Side-chain requirements of a minibinder for serine acetyltransferase

A phenylalanine, set in a short strand beside a lysine and near a histidine-bearing loop, is the most distinctive residue of the site examined here on a Bacillaceae serine acetyltransferase. The binder, 78 residues long, faces it with a four-stranded sheet. All structures and binding outcomes below are computational estimates, and none has been measured.

Target sequence: MLPELYYQRLLRKSEYLKSQGKKSAFASKRYNWSLRKLKQVGSKLGFSIHPQSFGPGLKIPHYGSVTVNKKARIGKNCEIHSGVNIGAHKGVAPKIGNNVYIGPGAKIFGNVKIGNNVSIGANSVVTKDLPDNVTVVGVPAKIIKTNTKSQSRRGYDIVKERRQESMSES

Starting binder: MPEIEKKILKEPDFVFIQAQAKDLEEITEEIEEAYKERMLEAVDELAKENGAEGWEVEFETFHADGNDLTLSVLFEKN

Here is the predicted structure of the unmutated complex.
Amino acid sequence: MLPELYYQRLLRKSEYLKSQGKKSAFASKRYNWSLRKLKQVGSKLGFSIHPQSFGPGLKIPHYGSVTVNKKARIGKNCEIHSGVNIGAHKGVAPKIGNNVYIGPGAKIFGNVKIGNNVSIGANSVVTKDLPDNVTVVGVPAKIIKTNTKSQSRRGYDIVKERRQESMSES
Amino acid sequence: MPEIEKKILKEPDFVFIQAQAKDLEEITEEIEEAYKERMLEAVDELAKENGAEGWEVEFETFHADGNDLTLSVLFEKN
Repeated sequence: MLPELYYQRLLRKSEYLKSQGKKSAFASKRYNWSLRKLKQVGSKLGFSIHPQSFGPGLKIPHYGSVTVNKKARIGKNCEIHSGVNIGAHKGVAPKIGNNVYIGPGAKIFGNVKIGNNVSIGANSVVTKDLPDNVTVVGVPAKIIKTNTKSQSRRGYDIVKERRQESMSES
Repeated sequence: MPEIEKKILKEPDFVFIQAQAKDLEEITEEIEEAYKERMLEAVDELAKENGAEGWEVEFETFHADGNDLTLSVLFEKN
């Protein structure tokens, strides 16, 4: 199993155990053990990510430094690459929507709201709000285009893509 | 040796500095370490020039992507 995939499974296991810890001291002890394991594996891979920072469907394609402040909240179907920092500034961390691609080396920090279906280019720095459906690049990040397709991949979207590819090949 | 390019984003309560070495022919551990050292010196000098000397470093990230090396540092005013 790929190390980054194993880490993602630990992250989700820790979230589950956290939800169960309210029910008994036994479950709370399991949660604390899972956090210790998450930190051990994370330090080897360069990950500093906390339970419940990300919604479902998180994709981490490769190991490498990925640091996410515990106050940051990111929605569903985020893809996050190596060298990324999602950090706080003056105690406030970003809030990021669904279906967001965060390219290698990107920096997102402070009191920033990022919408849905956003692509953040490699090494871009985001310190101001971004609307839905944009692609940004640069330091500071600037909008270079409007996205017309979801940046997420749901089962429905995958099936639709396969049918279109089959038709063009015929 | 490729030049180190620098970018700065300056706000009243933070300074962000990014140093890059682009289009390297080869990236070995020795080359990474040498560039990281040069980049750290350049970042510290630029931070001093821009009034961020002694500010807290919120993050410092060095990473390789393709044939490029990038060092990013966020300085926060206390």

That phenylalanine is the target's Phe109, and the binder meets it with Phe14, Phe59 and Leu74. Each variant carries substitutions in the binder and is compared with the parent sequence, the best design up to that point.

With L9K and F14L, the complex is likely much looser than with the parent sequence. Binder Leu9, in the first strand, rests on target Pro140, while Phe14, in the second, lies against target His89, Phe109 and Thr127. The variant has no reliably predicted placement. A charge at one hydrophobic contact and a lost ring at the other could each be responsible.

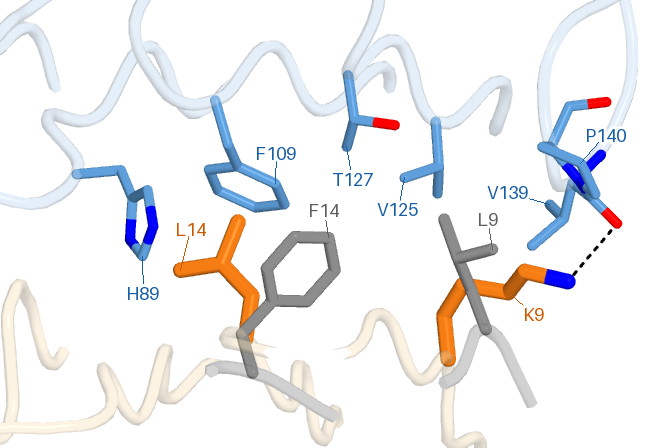
L9K and F14L near target His89, Phe109 and Pro140, with old side chains gray, new ones orange and target residues blue. Throughout, dashed lines are the polar contacts of just the one model drawn; the discussion ignores those that don't recur across predictions.

Once F16M and S72V are in the sequence, predicted affinity is lower. Binder Phe16 sits against target Lys107, Val125 and Val139, and Ser72, in the fourth strand, grazes Lys107. No dependable pose emerges. Flexible methionine may fit poorly, or valine may be unwelcome beside the lysine's charge.

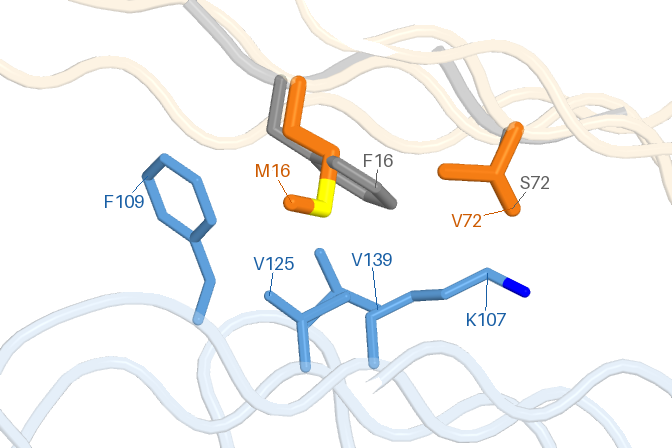
F16M and S72V with target Lys107, Phe109, Val125 and Val139.

Should D13E and T70N be adopted, the target is expected to be held more weakly. Binder Asp13, in a loop, hydrogen-bonds to target His89 and leans on Lys90, whereas Thr70 only brushes target Asn123. The new contacts are uncertain. Glutamate keeps the charge but reaches farther, so length may matter here.

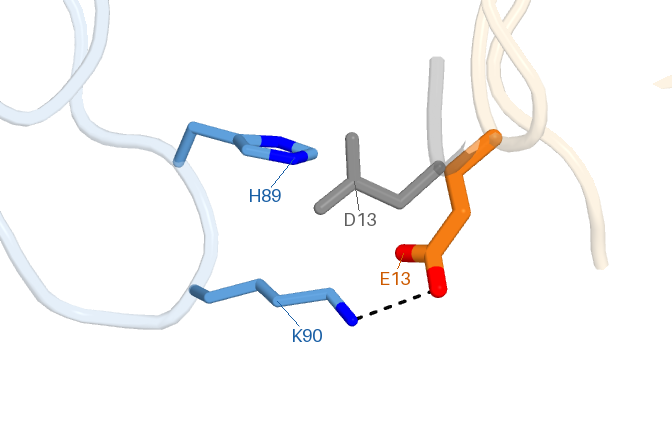
D13E beside target His89 and Lys90.

When K7R and D13N are tried, modelled binding drops. Binder Lys7 lies on target Val139, and arginine keeps its charge. Asparagine keeps the size of Asp13 but removes a negative charge near target His89 and Lys90. That seems the likelier cause, although the arrangement of the complex is unresolved.

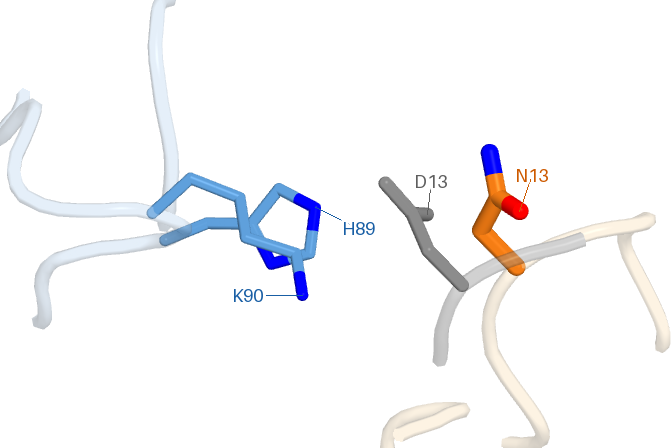
D13N beside target His89 and Lys90.

For F59Y with E76T, the binding outlook is likely negative. Binder Phe59, in the third strand, nestles against target Asn85, Lys107 and Phe109, and Glu76 hydrogen-bonds to target His89. Tyrosine's hydroxyl may lack room, and threonine may be too short to keep the bond, but no trustworthy structure is available to check either idea.

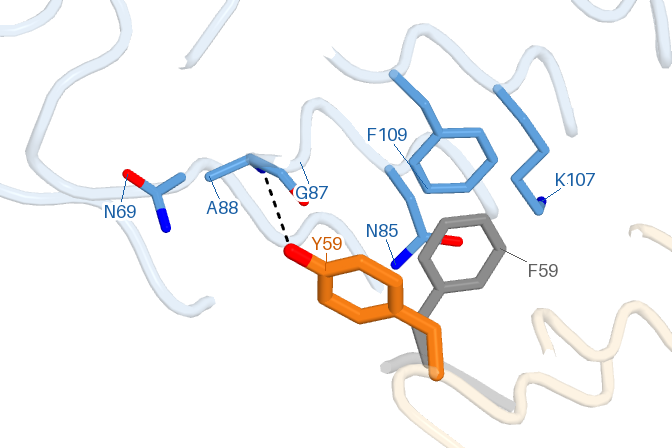
F59Y among target Asn85, Lys107 and Phe109.

The D13L and D65W pair is predicted to be a strongly affinity-reducing change. Leucine cannot make the hydrogen bond from binder Asp13 to target His89, and tryptophan adds considerable bulk where binder Asp65 meets target Pro104. Either could explain why the variant finds no convincing position.

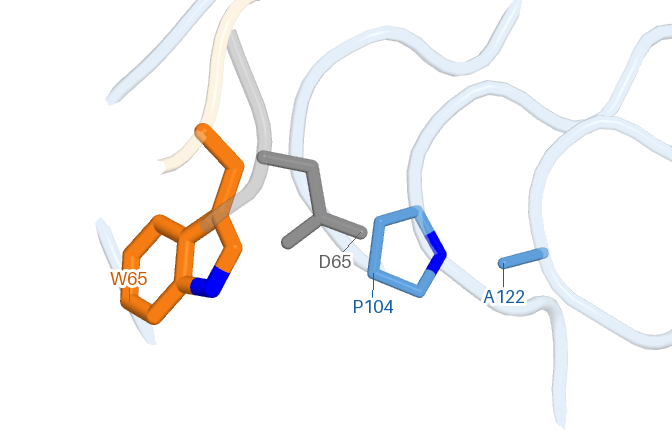
D65W laid onto the parent's pose, near target Pro104 and Ala122.

The complex bearing F16V and H63N is likely tighter than the parent's. Binder Val16 retains only target Val125 among the phenylalanine's partners. Binder Asn63 gives up the histidine's contact with target Gly83 and lightly touches Gly105 and Asn123, while binder Thr61 gains a hydrogen bond to target Lys107. Smaller side chains may let the sheet settle better, though neither can be credited alone. Both enter the parent sequence.

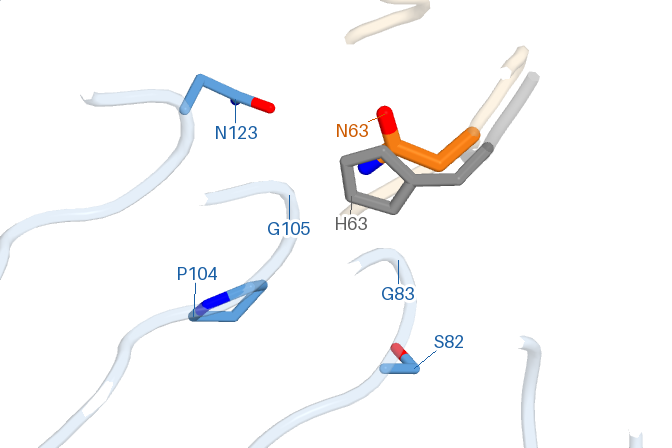
H63N near target Gly83, Gly105 and Asn123.

With D13N and V16A in place, affinity is expected to be much lower. Binder Asp13 now forms a salt bridge with target Lys90, which neutral asparagine cannot do, and alanine may fall short of target Val125, the partner of binder Val16. The binding mode becomes uncertain.

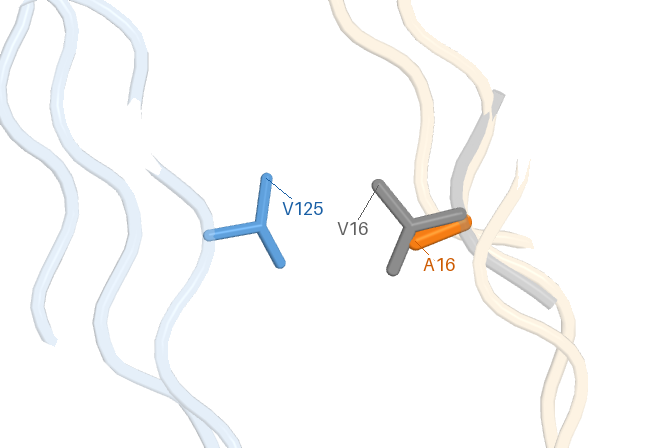
V16A laid onto the parent's pose, facing target Val125.

If E11D and Q18D are introduced, the predicted hold on the target is far weaker. Binder Glu11 pairs with target Lys128, and Gln18 hydrogen-bonds to the backbone of target Asn123 while resting on Val139. No clear pose is obtained. Both replacements are shorter, and aspartate also lacks glutamine's ability to donate a hydrogen bond.

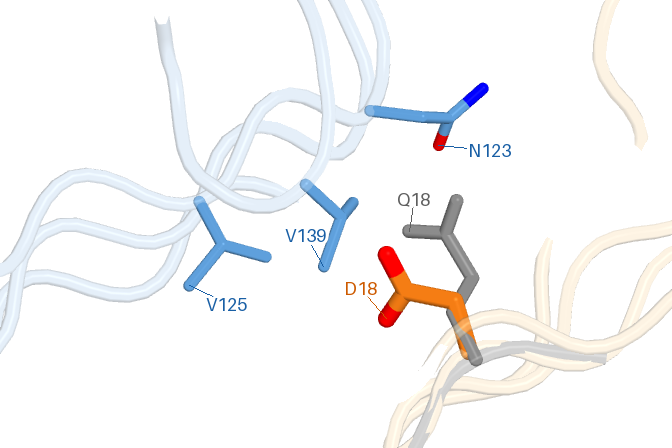
Q18D laid onto the parent's pose, near target Asn123, Val125 and Val139.

On trying K7R with E76I, computed binding falls. Binder Arg7 lies on target Val139 just as lysine does. Binder Ile76 trades the glutamate's hydrogen bond to target His89 for contact with Phe109. The exchange may be a poor one, but arginine, present in an earlier losing variant too, could contribute.

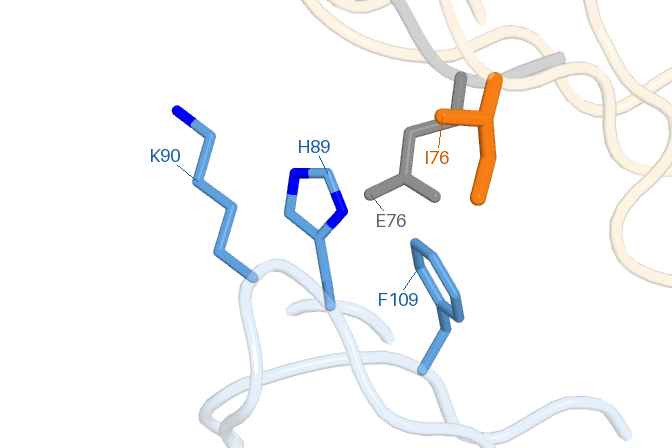
E76I near target His89, Lys90 and Phe109.

The outlook for L9I with V16A is likely very negative, and the docking is indeterminate. Isoleucine moves the branch of the binder side chain lying on target Pro140, and alanine again trims the one facing target Val125. Two large losses involving V16A suggest that position 16 can be too small, although the substitution never appears alone.

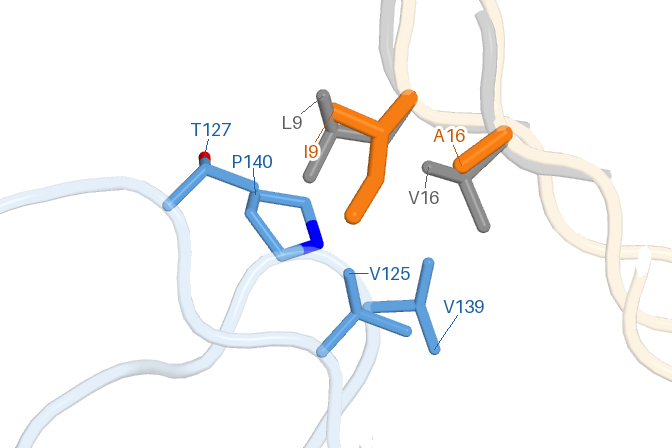
L9I and V16A laid onto the parent's pose, near target Val125 and Pro140.

Together, F14W and L74V are modelled as sharply reducing affinity. Binder Trp14 keeps target His89, Phe109 and Thr127, and Val74 still meets Phe109. Their neighbours shift, however: binder Phe59 leaves target Lys107 for Thr67 and Phe109, and binder Asp13 replaces Glu76 in packing against target His89. The cluster around Phe109 appears sensitive to shape even when the substituted residues keep their partners.

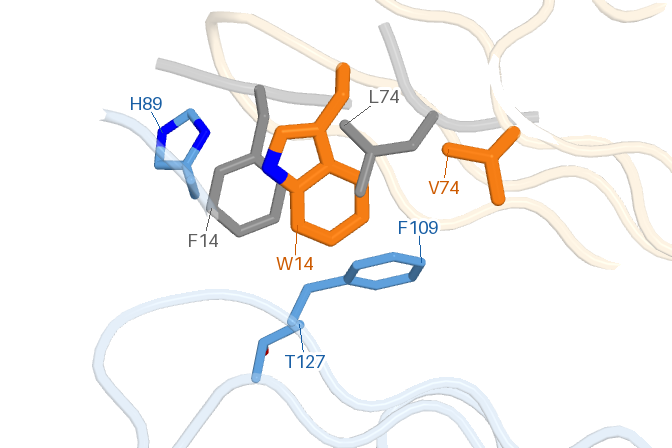
F14W and L74V against target His89, Phe109 and Thr127.

A binder carrying Q20P and F59A likely forms a much looser complex, of undetermined geometry. Binder Gln20 only skims target Asn123, but proline removes a backbone hydrogen-bond donor and may distort the second strand. Alanine deletes the ring that binder Phe59 lays against target Asn85 and Lys107.

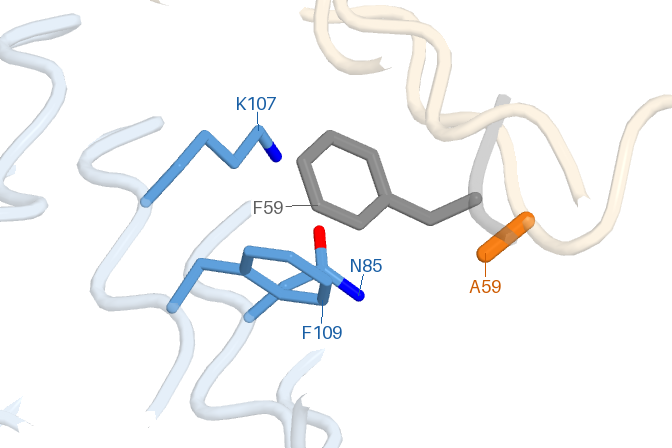
F59A laid onto the parent's pose, near target Asn85, Lys107 and Phe109.

Once E32K and E60K are present, predicted affinity is higher. Neither binder position, one in the first helix and one in the third strand, touches the target consistently before or after, so the contacts do not explain the gain. An indirect effect of making an acidic binder less negative is possible. Both lysines are carried forward.

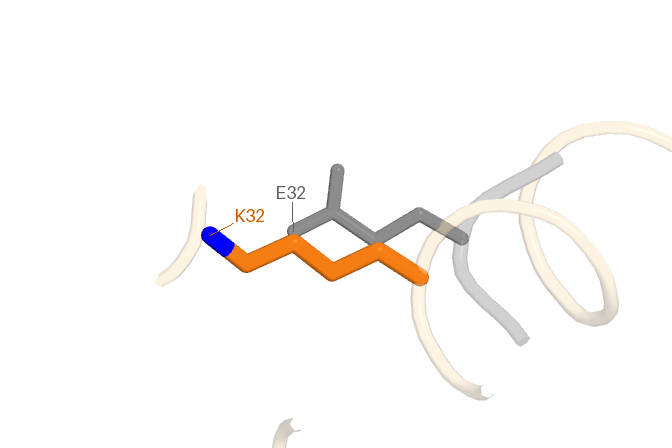
E32K, with no target residue close enough to be drawn.

Should Q18R and I31N be adopted, the target is expected to be held much more weakly. Binder Arg18 preserves the hydrogen bond to the backbone of target Asn123 and adds packing on Asn123 and Val139, and binder Thr61 comes to rest on target Lys107. These contacts do not account for the loss. Binder position 31 lies away from the target in the first helix, where a polar replacement for isoleucine may unsettle the fold.

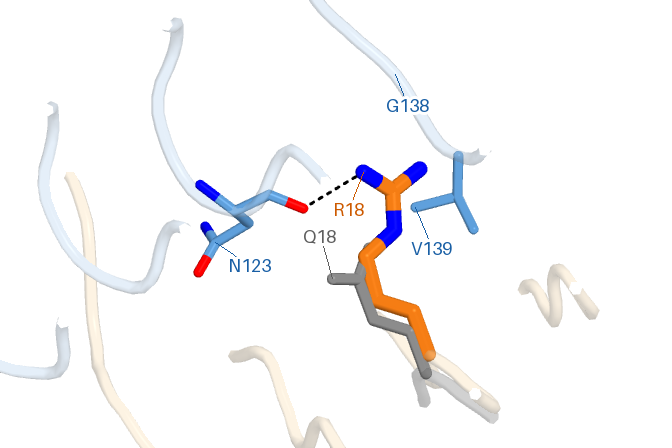
Q18R near target Asn123, Gly138 and Val139.

When E11L and S72M are tried, modelled binding drops steeply and the binder's placement is in doubt. In this parent, binder Glu11 and Ser72 make only glancing contact with target Lys128 and Lys107, respectively. Leucine forfeits any charge pairing, and methionine may crowd the interface.

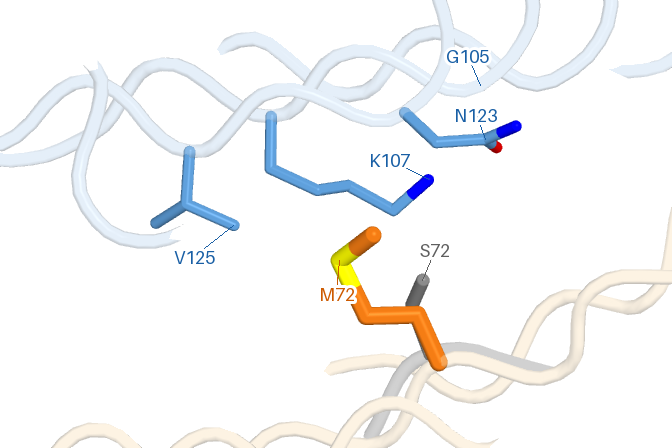
S72M near target Gly105, Lys107, Asn123 and Val125.

For A64Q with D65V, the binding outlook is likely positive. Binder position 64 makes no lasting target contact in either form. Binder Val65 keeps the aspartate's contact with target Pro104 and adds Ala122, and binder Thr61 packs against target Lys107. A compact hydrocarbon plausibly suits this nonpolar patch better than a carboxylate, though glutamine may help indirectly. Both join the parent sequence.

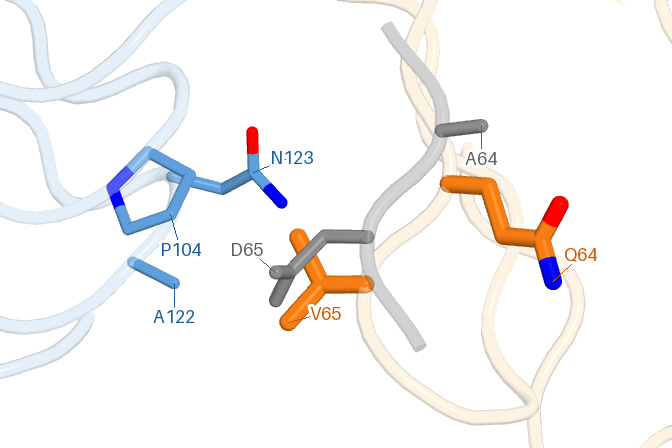
D65V and A64Q near target Pro104, Ala122 and Asn123.

The combination of V65L and E76V is predicted to be about affinity-neutral, and the parent sequence is retained. Binder Leu65 keeps target Pro104 but loses Ala122. Binder Val76 surrenders the hydrogen bond to target His89 and scarcely reaches that residue or Phe109. The bond therefore seems dispensable here, unless the two substitutions offset each other.

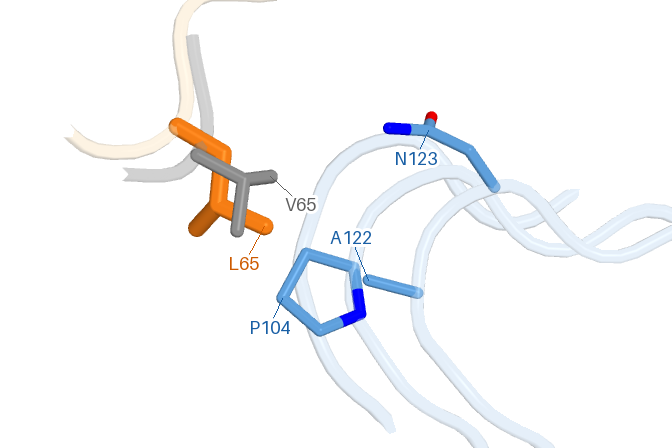
V65L near target Pro104, Ala122 and Asn123.

The best design overall carries F16V, E32K, E60K, H63N, A64Q and D65V. It is predicted to bind far better than the starting binder, and its interface is modelled with confidence.

Final binder: MPEIEKKILKEPDFVVIQAQAKDLEEITEEIKEAYKERMLEAVDELAKENGAEGWEVEFKTFNQVGNDLTLSVLFEKN

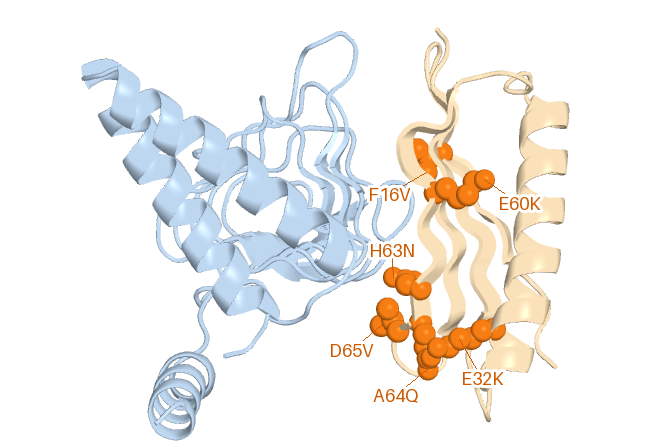
The final complex, with the target pale blue, the binder pale orange and side chains that differ from the start as orange spheres.

Since substitutions always come in pairs, the preferences of single positions remain inferences. The predictions favor a hydrophobic centre of binder Phe14, Phe59 and Leu74 around target Phe109, flanked by modest aliphatic side chains: Leu9 on target Pro140, Val16 on target Val125, and Val65 on target Pro104 and Ala122. They favor acidic partners for the target's lysines, with binder Asp13 at Lys90 and Glu11 at Lys128. Neutral polar groups complete the surface, as binder Thr61 hydrogen-bonds to target Lys107, and binder Gln18, Asn63 and Thr70 to target Asn123. The bond from binder Glu76 to target His89 appears more negotiable.

The predictions argue against replacing binder Asp13, resizing the central aromatics, shrinking position 16 to alanine, or placing bulky side chains at 65 and 72. Proline in a strand and a polar residue at position 31 also accompany large predicted losses, so the binder's own fold probably needs as much care as its contacts.